Near the end of the target chain, on an exposed strand, lay the most distinctive residue of the site: a phenylalanine whose ring was covered by a loop and a helix of the binder. The target was a bacterial DUF4185 domain-containing protein, and the binder a minibinder of 68 residues. All structures were computer models, and every judgement of binding was drawn from them and from the confidence placed in their interfaces; nothing was measured.

Target sequence: MHILAIRMRKTEDAVFGFATSGVNLLTLDLTRPHPLALQQQRDTPFFRAPEGDHGDLTFGSGILVNTEEAGAPNADGFIYVYGVRNDLSKKLMAARVRPDLFTNFDAWRFWDGGGWSAQLDDAAPITDQISNELSVSPLADGTYALVFQVGGITADVGVRFGDSPVGPFGDINTIYHASEPSTDPETFVYNAKAHPHLSKPGELLISYNVNTFDFYGDFFKDSDIYRPRFIRLKLVATGH

Starting binder sequence: MVEELDDLKDEGARRYLAMPEEVRRIVNDAFKNEEDPEDGIYLVAVLRPDPVTGKLIGVPFEILVERN

Here is the predicted structure of the unmutated complex.
Amino acid sequence: MHILAIRMRKTEDAVFGFATSGVNLLTLDLTRPHPLALQQQRDTPFFRAPEGDHGDLTFGSGILVNTEEAGAPNADGFIYVYGVRNDLSKKLMAARVRPDLFTNFDAWRFWDGGGWSAQLDDAAPITDQISNELSVSPLADGTYALVFQVGGITADVGVRFGDSPVGPFGDINTIYHASEPSTDPETFVYNAKAHPHLSKPGELLISYNVNTFDFYGDFFKDSDIYRPRFIRLKLVATGH
Amino acid sequence: MVEELDDLKDEGARRYLAMPEEVRRIVNDAFKNEEDPEDGIYLVAVLRPDPVTGKLIGVPFEILVERN
């Protein structure tokens, strides 16, 4: 079992602002009788500080197991780990690696706009107008769904479709408007993502989170505020 | 095309909700010696065998890390 953990540090900017500070790899051996003891923790190279016109770059926002063994319909044998470059319009980035090489950081390749580079610094955007949190899910027709929060923390859940794990991705389709901010204006919605491995054929199970701008007040009053909410997207037979 | 779900009735939703607690404990243990109590919410991507099917899955979560 592996966990890519994105570290975030609270900043003095805007109310409760956060900035990414790094990515760690946690490794556990599930075969052990006391299985959840951490076996290894490593710093990863999967972070870049802001530079010039580019915001910070972090890999680990989404993960796609695009293998035949995992049941991917148009499998190519890779694990995809998505990143976000935090420019003014957030950029979608991708890394990929073979499953047996997941813990070998030198085996990771980064989408460079036309191919796959061994150099993280060659990484180029797939698209923009995404959120910090996202998913790319394989569809039965061999295409891919990019699910994200429209405008980052709006109430709108979006989907875009592409022909590959790196797109190109089409137009934003707003598929759902969450009601929680309309009921309590101190709440916001974020972290929309699909879970293909938990979805029935022809459907995507999608979760999103609710949080509050009044962290300490509402956080202690309503433990249900952090419970994920769930929607199901039914895919039409035409897949378009 | 979009259906709101009762998470208690949906098997996929129940399975998703069961995973974050295990991952939260692991992440808390890994970072228990961090001196900065203001380190906030972690986004995580989990790569593991599915406990139900045995297939390799990738599961992204938001995890709130609390400090004592």
């Amino acid at each position: 079992m592996h966990i890519l953990a994105i570290r975030m540090r609270k900043t003095e900017d805007a109310v409760f602002g956060f900035a990414t500070s790094g990515v760690n790899l946690l490794t556990l051996d599930l075969t052990r009788p006391h299985p959840l003891a951490l076996q290894q923790q490593r710093d990863t190279p999967f972070f870049r500080a802001p530079e010039g016109d580019h915001g910070d770059l972090t890999f680990g926002s989404g993960i796609l197991v695009n293998t035949e063994e995992a049941g991917a319909p148009n499998a190519d044998g890779f694990i995809y780990v998505y990143g976000v470059r935090n420019d003014l319009s957030k950029k979608l980035m991708a890394a990929r690696v073979r499953p047996d090489l997941f813990t070998n950081f030198d085996a990771w390749r980064f989408w460079d706009g036309g191919g796959w580079s061994a150099q993280l610094d060659d990484a180029a955007p797939i698209t923009d107008q995404i959120s910090n949190e996202l998913s790319v899910s394989p569809l039965a027709d061999g295409t891919y769904a990019l699910v994200f929060q429209v405008g980052g923390i709006t109430a709108d859940v979006g989907v875009r479709f592409g022909d590959s794990p790196v797109g190109p991705f089409g137009d934003i389709n707003t598929i759902y408007h969450a009601s929680e901010p309309s009921t309590d204006p101190e709440t916001f919605v974020y972290n929309a993502k699909a879970h293909p491995h938990l979805s029935k054929p022809g459907e995507l199970l999608i979760s999103y989170n609710v949080n509050t701008f009044d962290f300490y007040g509402d956080f202690f009053k309503d433990s249900d505020i952090y419970r994920p909410r769930f929607i199901r997207l039914k895919l039409v037979a035409t897949g378009h | 095309m979009v259906e709101e779900l009762d998470d208690l009735k949906d098997e996929g939703a129940r399975r998703y909700l069961a995973m974050p607690e295990e991952v939260r404990r692991i992440v808390n243990d890994a970072f228990k010696n961090e001196e900065d109590p203001e380190d906030g919410i972690y986004l995580v991507a989990v790569l593991r065998p599915d406990p139900v099917t045995g297939k390799l899955i990738g599961v992204p979560f938001e995890i709130l890390v609390e400090r004592n």

That phenylalanine was Phe230 of the target. In the starting design it was contacted by binder residues Leu5, Asp7, Ala13, Tyr16 and Leu17. On one side of it, the binder's first strand paired through its backbone with target residues 230 to 234. On the other, the binder's second strand paired with target residues 2 to 8, whose neighbours included the basic side chains of Arg7, Arg9 and Lys10. The binder's helix crossed between these strands, and its third strand reached toward target residues Val65, Tyr190 and His197. This starting design was the first working design.

The first mutant combined Val2Asp, in the first strand, with Ala13Phe, in the helix. Val2 had packed against the target's Ile175, Tyr176 and Ile231, and Ala13 against Phe230. The mutant was predicted to bind much more weakly, and the working design was kept. The model placed neither new side chain reliably, so no new contacts could be read. A charged aspartate probably suited the apolar surroundings of Val2 poorly, although the effect of Phe13 could not be separated.

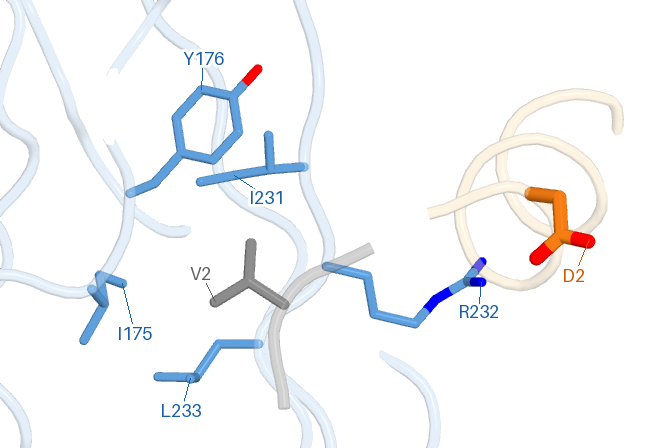
Val2Asp, laid onto the earlier design's pose, with the old side chain in gray, the new one in orange, and target residues Ile175, Tyr176, Ile231, Arg232 and Leu233 in blue. These views use one predicted model apiece and draw its polar contacts as dashes; the description keeps to bonds found in a majority of the models.

Next came Glu3Gln in the first strand, Ala30Asn in the helix and Ile57Thr in the third strand. Glu3 had formed a salt bridge with the target's Arg232 as well as a backbone hydrogen bond to it; Ala30 had touched Leu26, and Ile57 had touched His197. Together the changes were predicted to bind more weakly, and none was retained. Gln3 kept the backbone bond but offered Arg232 only a hydrogen bond in place of the salt bridge. Asn30 moved from Leu26 to Leu38, while Thr57 stayed on His197. The loss of a full negative charge beside Arg232 was one likely cause among the three mutations.

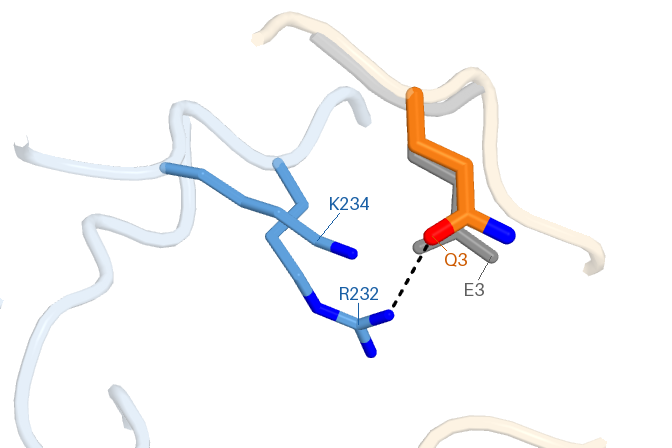
Glu3Gln beside target residues Arg232 and Lys234.

Glu22Lys, Ile41Thr and Leu56Gln were then tried together. Glu22, in the helix, had packed on the target's Leu36; Ile41, in the second strand, had made only slight contact with Ile6, Met8 and Asn211; and Leu56, in the third strand, had rested on Val65. This mutant was predicted to bind much more weakly, so the working design was unchanged. None of the three new side chains could be placed with confidence. Threonine and glutamine are more polar than the residues they replaced, which may have cost apolar burial, but the contributions could not be divided.

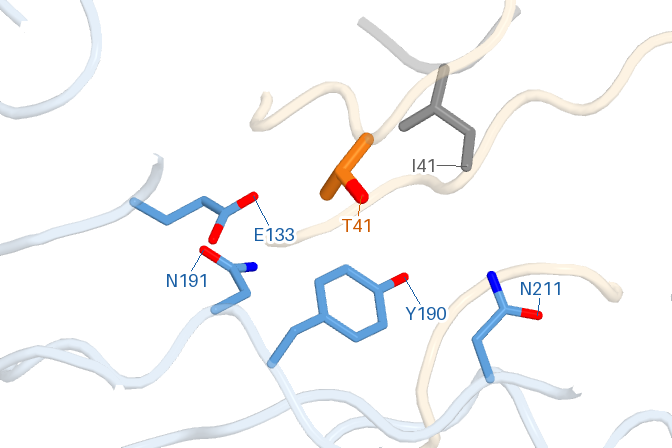
Ile41Thr, laid onto the earlier design's pose, near target residues Glu133, Tyr190, Asn191 and Asn211.

Another mutant carried Met1Leu, Glu34Arg and Leu56Ile. Met1 had held a backbone hydrogen bond with the target's Lys234, Glu34 in a loop had formed a salt bridge with Arg7, and Leu56 had packed on Val65. The combination was predicted to bind more weakly and was set aside. Leu1 preserved the backbone bond, and Ile56 made only faint contacts around Val65. Arg34 found a salt bridge with the target's Asp43 and a hydrogen bond with Gln41, but it also lay close to Arg7. Repulsion between these like charges may have outweighed the new bonds.

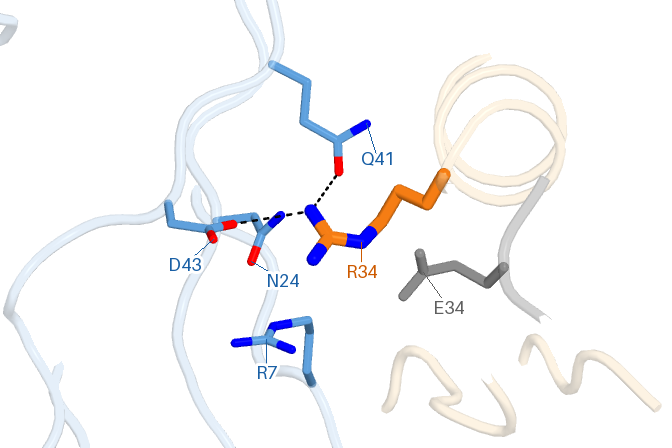
Glu34Arg, with the old binder laid onto the new pose, near target residues Arg7, Asn24, Gln41 and Asp43.

Met1Asp, Val2Tyr and Leu43Trp followed. Met1 and Val2 had the contacts already described, and Leu43, in the second strand, had paired with the target's Ile6 through its backbone while its side chain packed on Ile6, Met8 and Glu133. The prediction was again weaker binding, and the working design stood. Asp1 and Trp43 both kept their backbone bonds. Tyr2, however, no longer reached Ile231, and Trp43 no longer packed on Met8. The larger aromatic side chains may have fitted these places less well than valine and leucine.

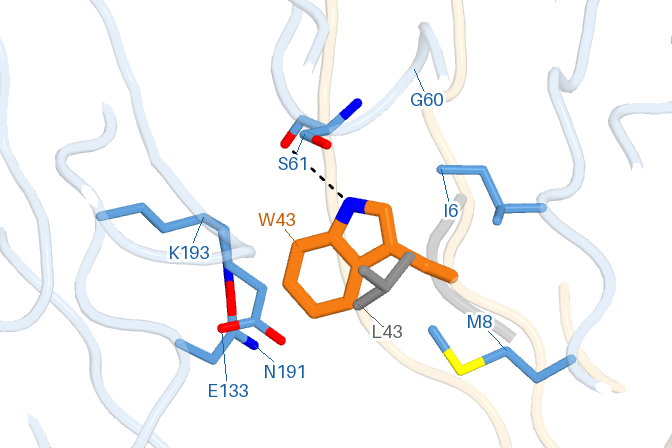
Leu43Trp near target residues Ile6, Met8, Gly60, Ser61, Glu133, Asn191 and Lys193.

Two helix positions changed in the mutant with Arg15Ala and Ala30His. Arg15 had packed on the target's Leu198 and Ala30 on Leu26. It was predicted to bind more weakly, and neither mutation was adopted. His30 in fact gained contacts, touching Leu26, Leu38 and Gln41 and hydrogen bonding to Gln41, whereas Ala15 hardly reached Leu198. The shorter side chain at position 15 may have been costly, but the gains at position 30 left the result only partly explained.

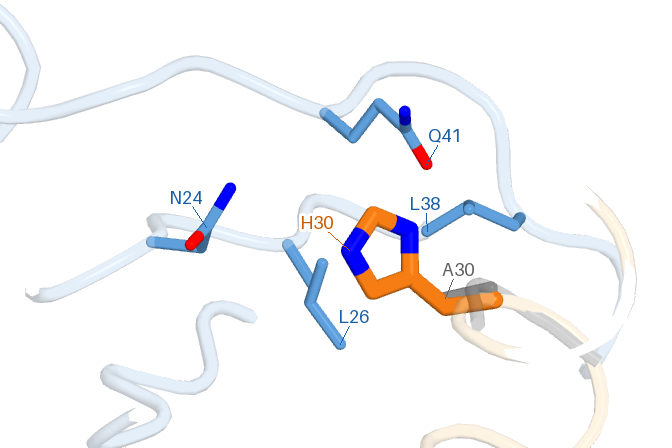
Ala30His near target residues Asn24, Leu26, Leu38 and Gln41.

Glu3Lys was tested with Met19Ile in the helix and Leu56Phe in the third strand. Glu3 had its salt bridge and backbone bond with the target's Arg232, Met19 only brushed His197, and Leu56 packed on Val65. This mutant, too, was predicted to bind more weakly, and it was not taken up. Lys3 retained the backbone bond but lost the salt bridge; Ile19 had no lasting contact, and Phe56 made only light ones. A positive charge beside Arg232 and Lys234 was probably unfavourable.

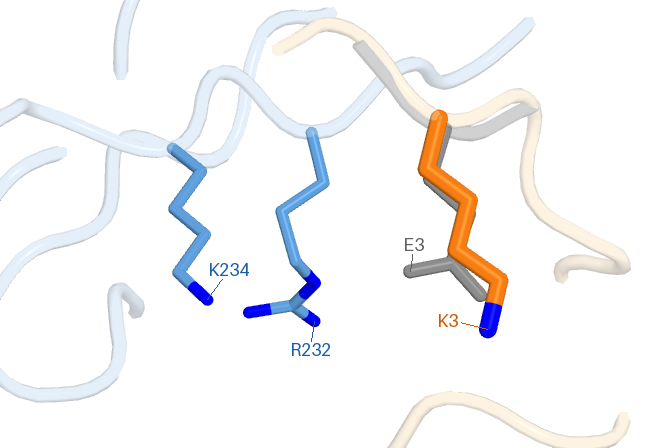
Glu3Lys beside target residues Arg232 and Lys234.

The mutations Phe31Trp and Glu38Asp lay at the end of the helix and in the loop after it. Phe31 had packed on the target's Arg7, Asn24 and Leu26, and Glu38 on Lys10. The pair was predicted to bind more weakly, and the working design did not change. Asp38 gained salt bridges with Arg7 and Arg9, but Trp31 lost every steady contact with the target. Tryptophan was probably too large for the place phenylalanine had filled.

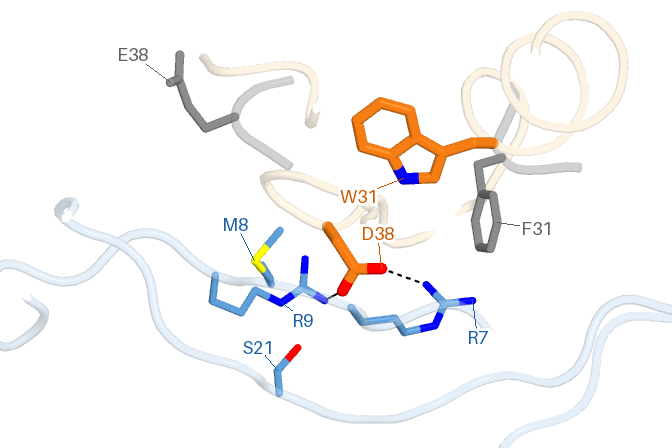
Phe31Trp and Glu38Asp, with the old binder laid onto the new pose, near target residues Arg7, Met8, Arg9 and Ser21.

Val23Trp and Ala30Arg in the helix were joined by Asp36Val in the following loop. Val23 had lightly touched the target's Met1 and Ile3, Ala30 had packed on Leu26, and Asp36 had formed a salt bridge with Arg9. The mutant was predicted to bind much more weakly and was left behind. Trp23 packed on Met1, Arg30 shifted to Leu38, and Val36 made only slight contact with Gln41. Removing the negative charge opposite Arg9 was a likely contributor, though not an isolated one.

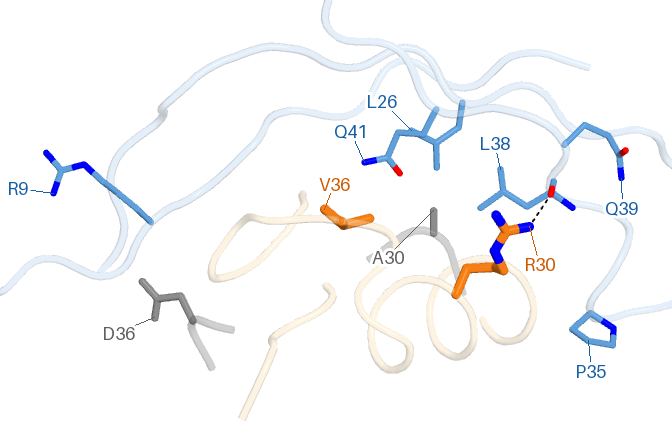
Ala30Arg and Asp36Val near target residues Arg9, Leu26, Pro35, Leu38, Gln39 and Gln41.

In the mutant with Glu4Pro and Pro20Phe, the first mutation lay in the first strand and the second in the helix. Glu4 had packed on and hydrogen bonded to the target's Tyr176, whereas Pro20 had no steady contact. This mutant was predicted to bind more tightly, and both mutations entered the working design. Pro4 still packed on Tyr176 without the hydrogen bond, and Phe20 now packed on Tyr226. The added aromatic contact may have helped, but the two mutations were never separated.

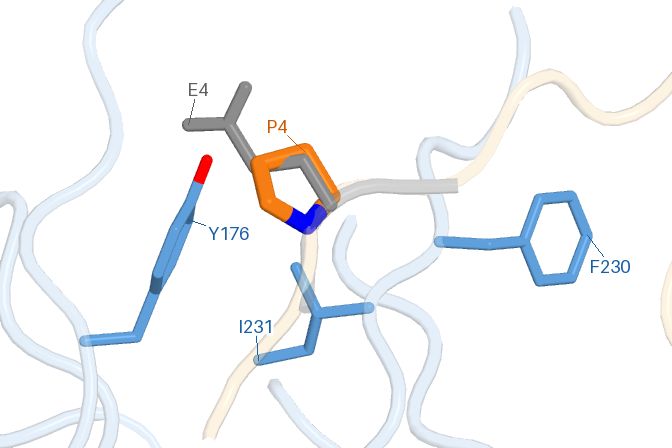
Glu4Pro near target residues Tyr176, Phe230 and Ile231.

From this new working design, Ala30Ser, Ala45Glu and Glu66Tyr were made together. Ala30 packed on the target's Leu26; Ala45, in the second strand, paired with Leu4 through its backbone and packed on Gly60 and Ile63; Glu66, near the binder's end, touched Phe220. The mutant was predicted to bind more weakly and was not carried forward. Ser30 kept Leu26 and added a hydrogen bond to Gln39, while Tyr66 moved to Lys221. Glu45 kept its backbone bond and gained a salt bridge with Lys193, yet it also sat close to Glu133, where like charges probably repelled.

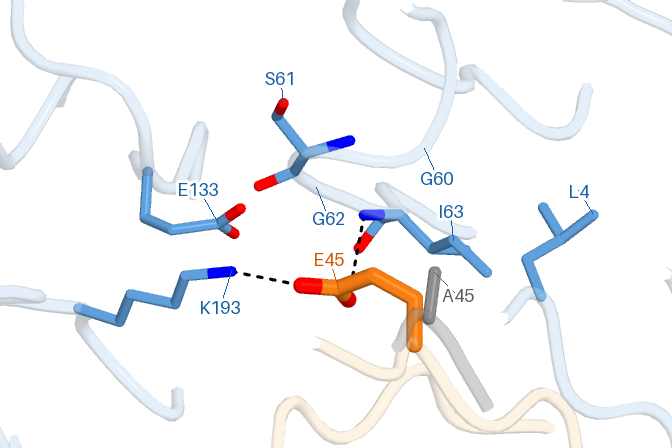
Ala45Glu near target residues Leu4, Gly60, Ser61, Gly62, Ile63, Glu133 and Lys193.

Pro60Ile, in the third strand, was paired with Glu66Ala. Pro60 had packed on the target's Lys193 and His195, and Glu66 on Phe220. The mutant was predicted to bind about as tightly as the working design, which was therefore retained. Ile60 kept Lys193 and exchanged His195 for Gly62, Ile63 and Glu133, while Ala66 had no steady contact. The apolar contacts gained at position 60 may have offset the one lost at position 66.

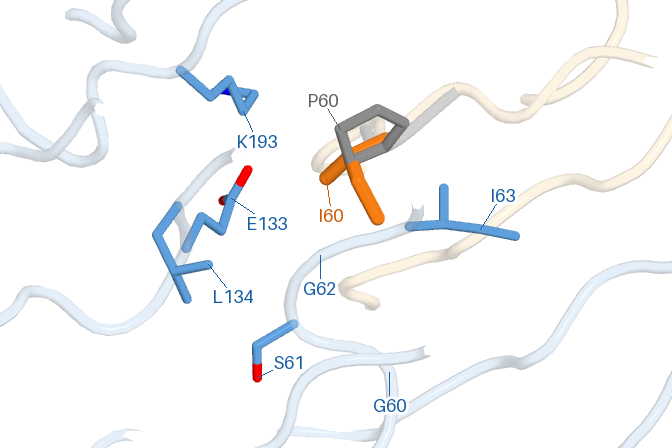
Pro60Ile near target residues Gly60, Ser61, Gly62, Ile63, Glu133, Leu134 and Lys193.

The following mutant held Glu38Leu in the loop, with Lys55His and Phe61Tyr in the third strand. Glu38 had packed on the target's Lys10, Lys55 had lightly touched Glu69 and Ala70, and Phe61 had lightly touched Glu133 and Lys193. Weaker binding was predicted, and the mutations were dropped. His55 gained contact with Glu69, including a hydrogen bond to its backbone, and Tyr61 still grazed Lys193. Leu38 turned to Tyr216, so the loss of a negative charge near Lys10 offered a plausible reason.

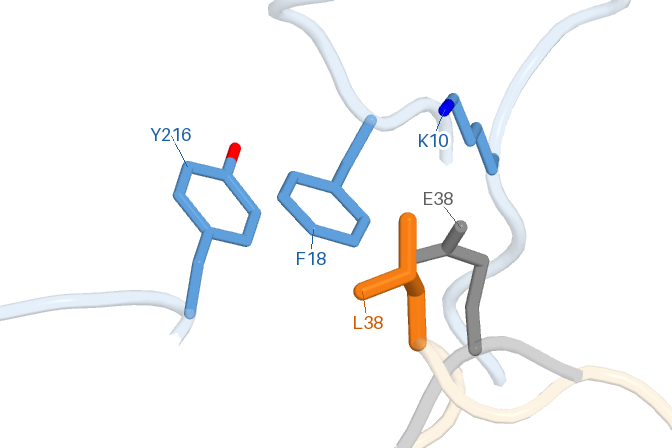
Glu38Leu near target residues Lys10, Phe18 and Tyr216.

Asp7Glu, in the loop after the first strand, was combined with Val46Pro in the second strand. Asp7 had packed on the target's Phe230, and Val46 on Met1 and Ile3. The mutant was predicted to bind much more weakly, leaving the working design as it was. Glu7 kept Phe230 and gained a salt bridge with Arg227, but Pro46 had no steady contact and the whole binder shifted. Proline lacks a backbone NH and so tends to suit strands poorly, which may explain the result.

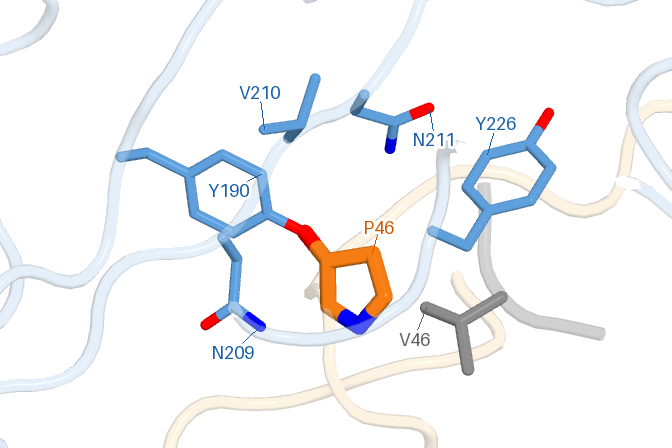
Val46Pro, with the old binder laid onto the new pose, near target residues Tyr190, Asn209, Val210, Asn211 and Tyr226.

Asp29Glu in the helix, Glu38Asp in the loop and Gly40Val at the start of the second strand made up another mutant. Asp29 had no steady contact, Glu38 packed on the target's Lys10, and Gly40 only grazed Met8. The mutant was predicted to bind more tightly, and all three mutations joined the working design. Val40 formed a backbone hydrogen bond with Met8 and packed on Arg9, Lys10 and Phe18; Asp38 made light contacts with Met8, Arg9 and Lys10, and Glu29 made none that lasted. Valine's added apolar surface was the likeliest source of the gain, though this was not tested alone.

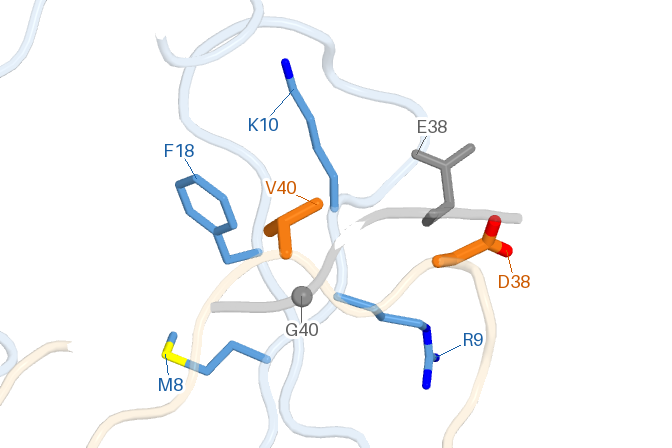
Glu38Asp and Gly40Val near target residues Met8, Arg9, Lys10 and Phe18.

On this updated working design, Pro60Ile was tried again, now with Lys55Trp. Lys55 had packed on the target's Ala70, and Pro60 on Lys193 and His195. The pair was predicted to bind more weakly and was not kept. Trp55 spread over Glu69, Ala70 and Gly71, and Ile60 made the same contacts as before. Elsewhere, however, binder residues Ile26 and Val27 lost the target's Ile3. That lost apolar contact may have mattered, but how the mutations caused it was unclear.

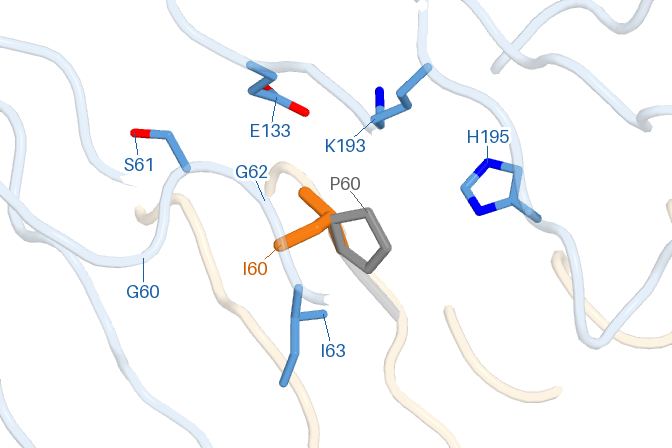
Pro60Ile near target residues Gly60, Ser61, Gly62, Ile63, Glu133, Lys193 and His195.

Met1Trp in the first strand was joined with Leu17Ile in the helix. Met1 had paired with the target's Lys234 through its backbone, and Leu17 had packed on Pro228 and Phe230. The mutant was predicted to bind more weakly, and the working design remained in place. Trp1 kept the backbone bond and packed on Lys234, while Ile17 kept Phe230 but lost Pro228. That loss may have contributed, but the contacts gained elsewhere left the result largely unexplained.

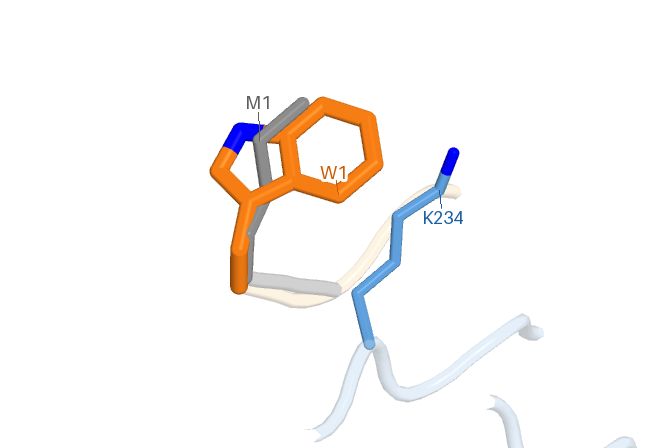
Met1Trp beside target residue Lys234.

The best design was thus the starting one with Glu4Pro, Pro20Phe, Asp29Glu, Glu38Asp and Gly40Val. It was predicted to bind much more tightly than the starting design.

Final binder sequence: MVEPLDDLKDEGARRYLAMFEEVRRIVNEAFKNEEDPDDVIYLVAVLRPDPVTGKLIGVPFEILVERN

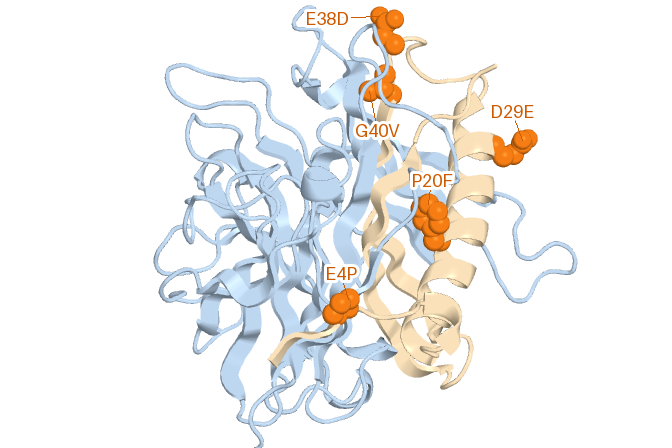
The whole final complex, with the target in pale blue, the binder in pale orange and the side chains that differ from the starting design as orange spheres.

Taken together, the predictions favored a binder that paired with two target strands and filled the space between them with apolar side chains. In the first strand, backbone bonds at positions 1, 3 and 5 carried the pairing. Position 2 favored valine over aspartate or tyrosine, and position 3 favored glutamate, whose negative charge faced the target's Arg232 and Lys234. Leu5, Ala13, Tyr16 and Leu17 covered Phe230. Farther along the helix, position 30 favored small, apolar alanine and position 31 phenylalanine; every polar or charged replacement at position 30 belonged to a weaker mutant, though never alone.

Opposite the target's Arg7, Arg9 and Lys10, the predictions favored acidic residues in the binder's loop, with Asp39 bonded to Arg7 in the final model. In the second strand they favored valine at position 40, leucine at 43, alanine at 45 and valine at 46. Leucine served best at position 56, while position 60 remained unsettled, since isoleucine appeared in one neutral and one weaker mutant. The features to avoid were positive charge near Arg7 or Arg232, negative charge near Glu133, proline within the second strand, and oversized aromatic residues at positions 31 and 43. Because mutations were always made in combination, each of these preferences remains a computed tendency, not an isolated effect.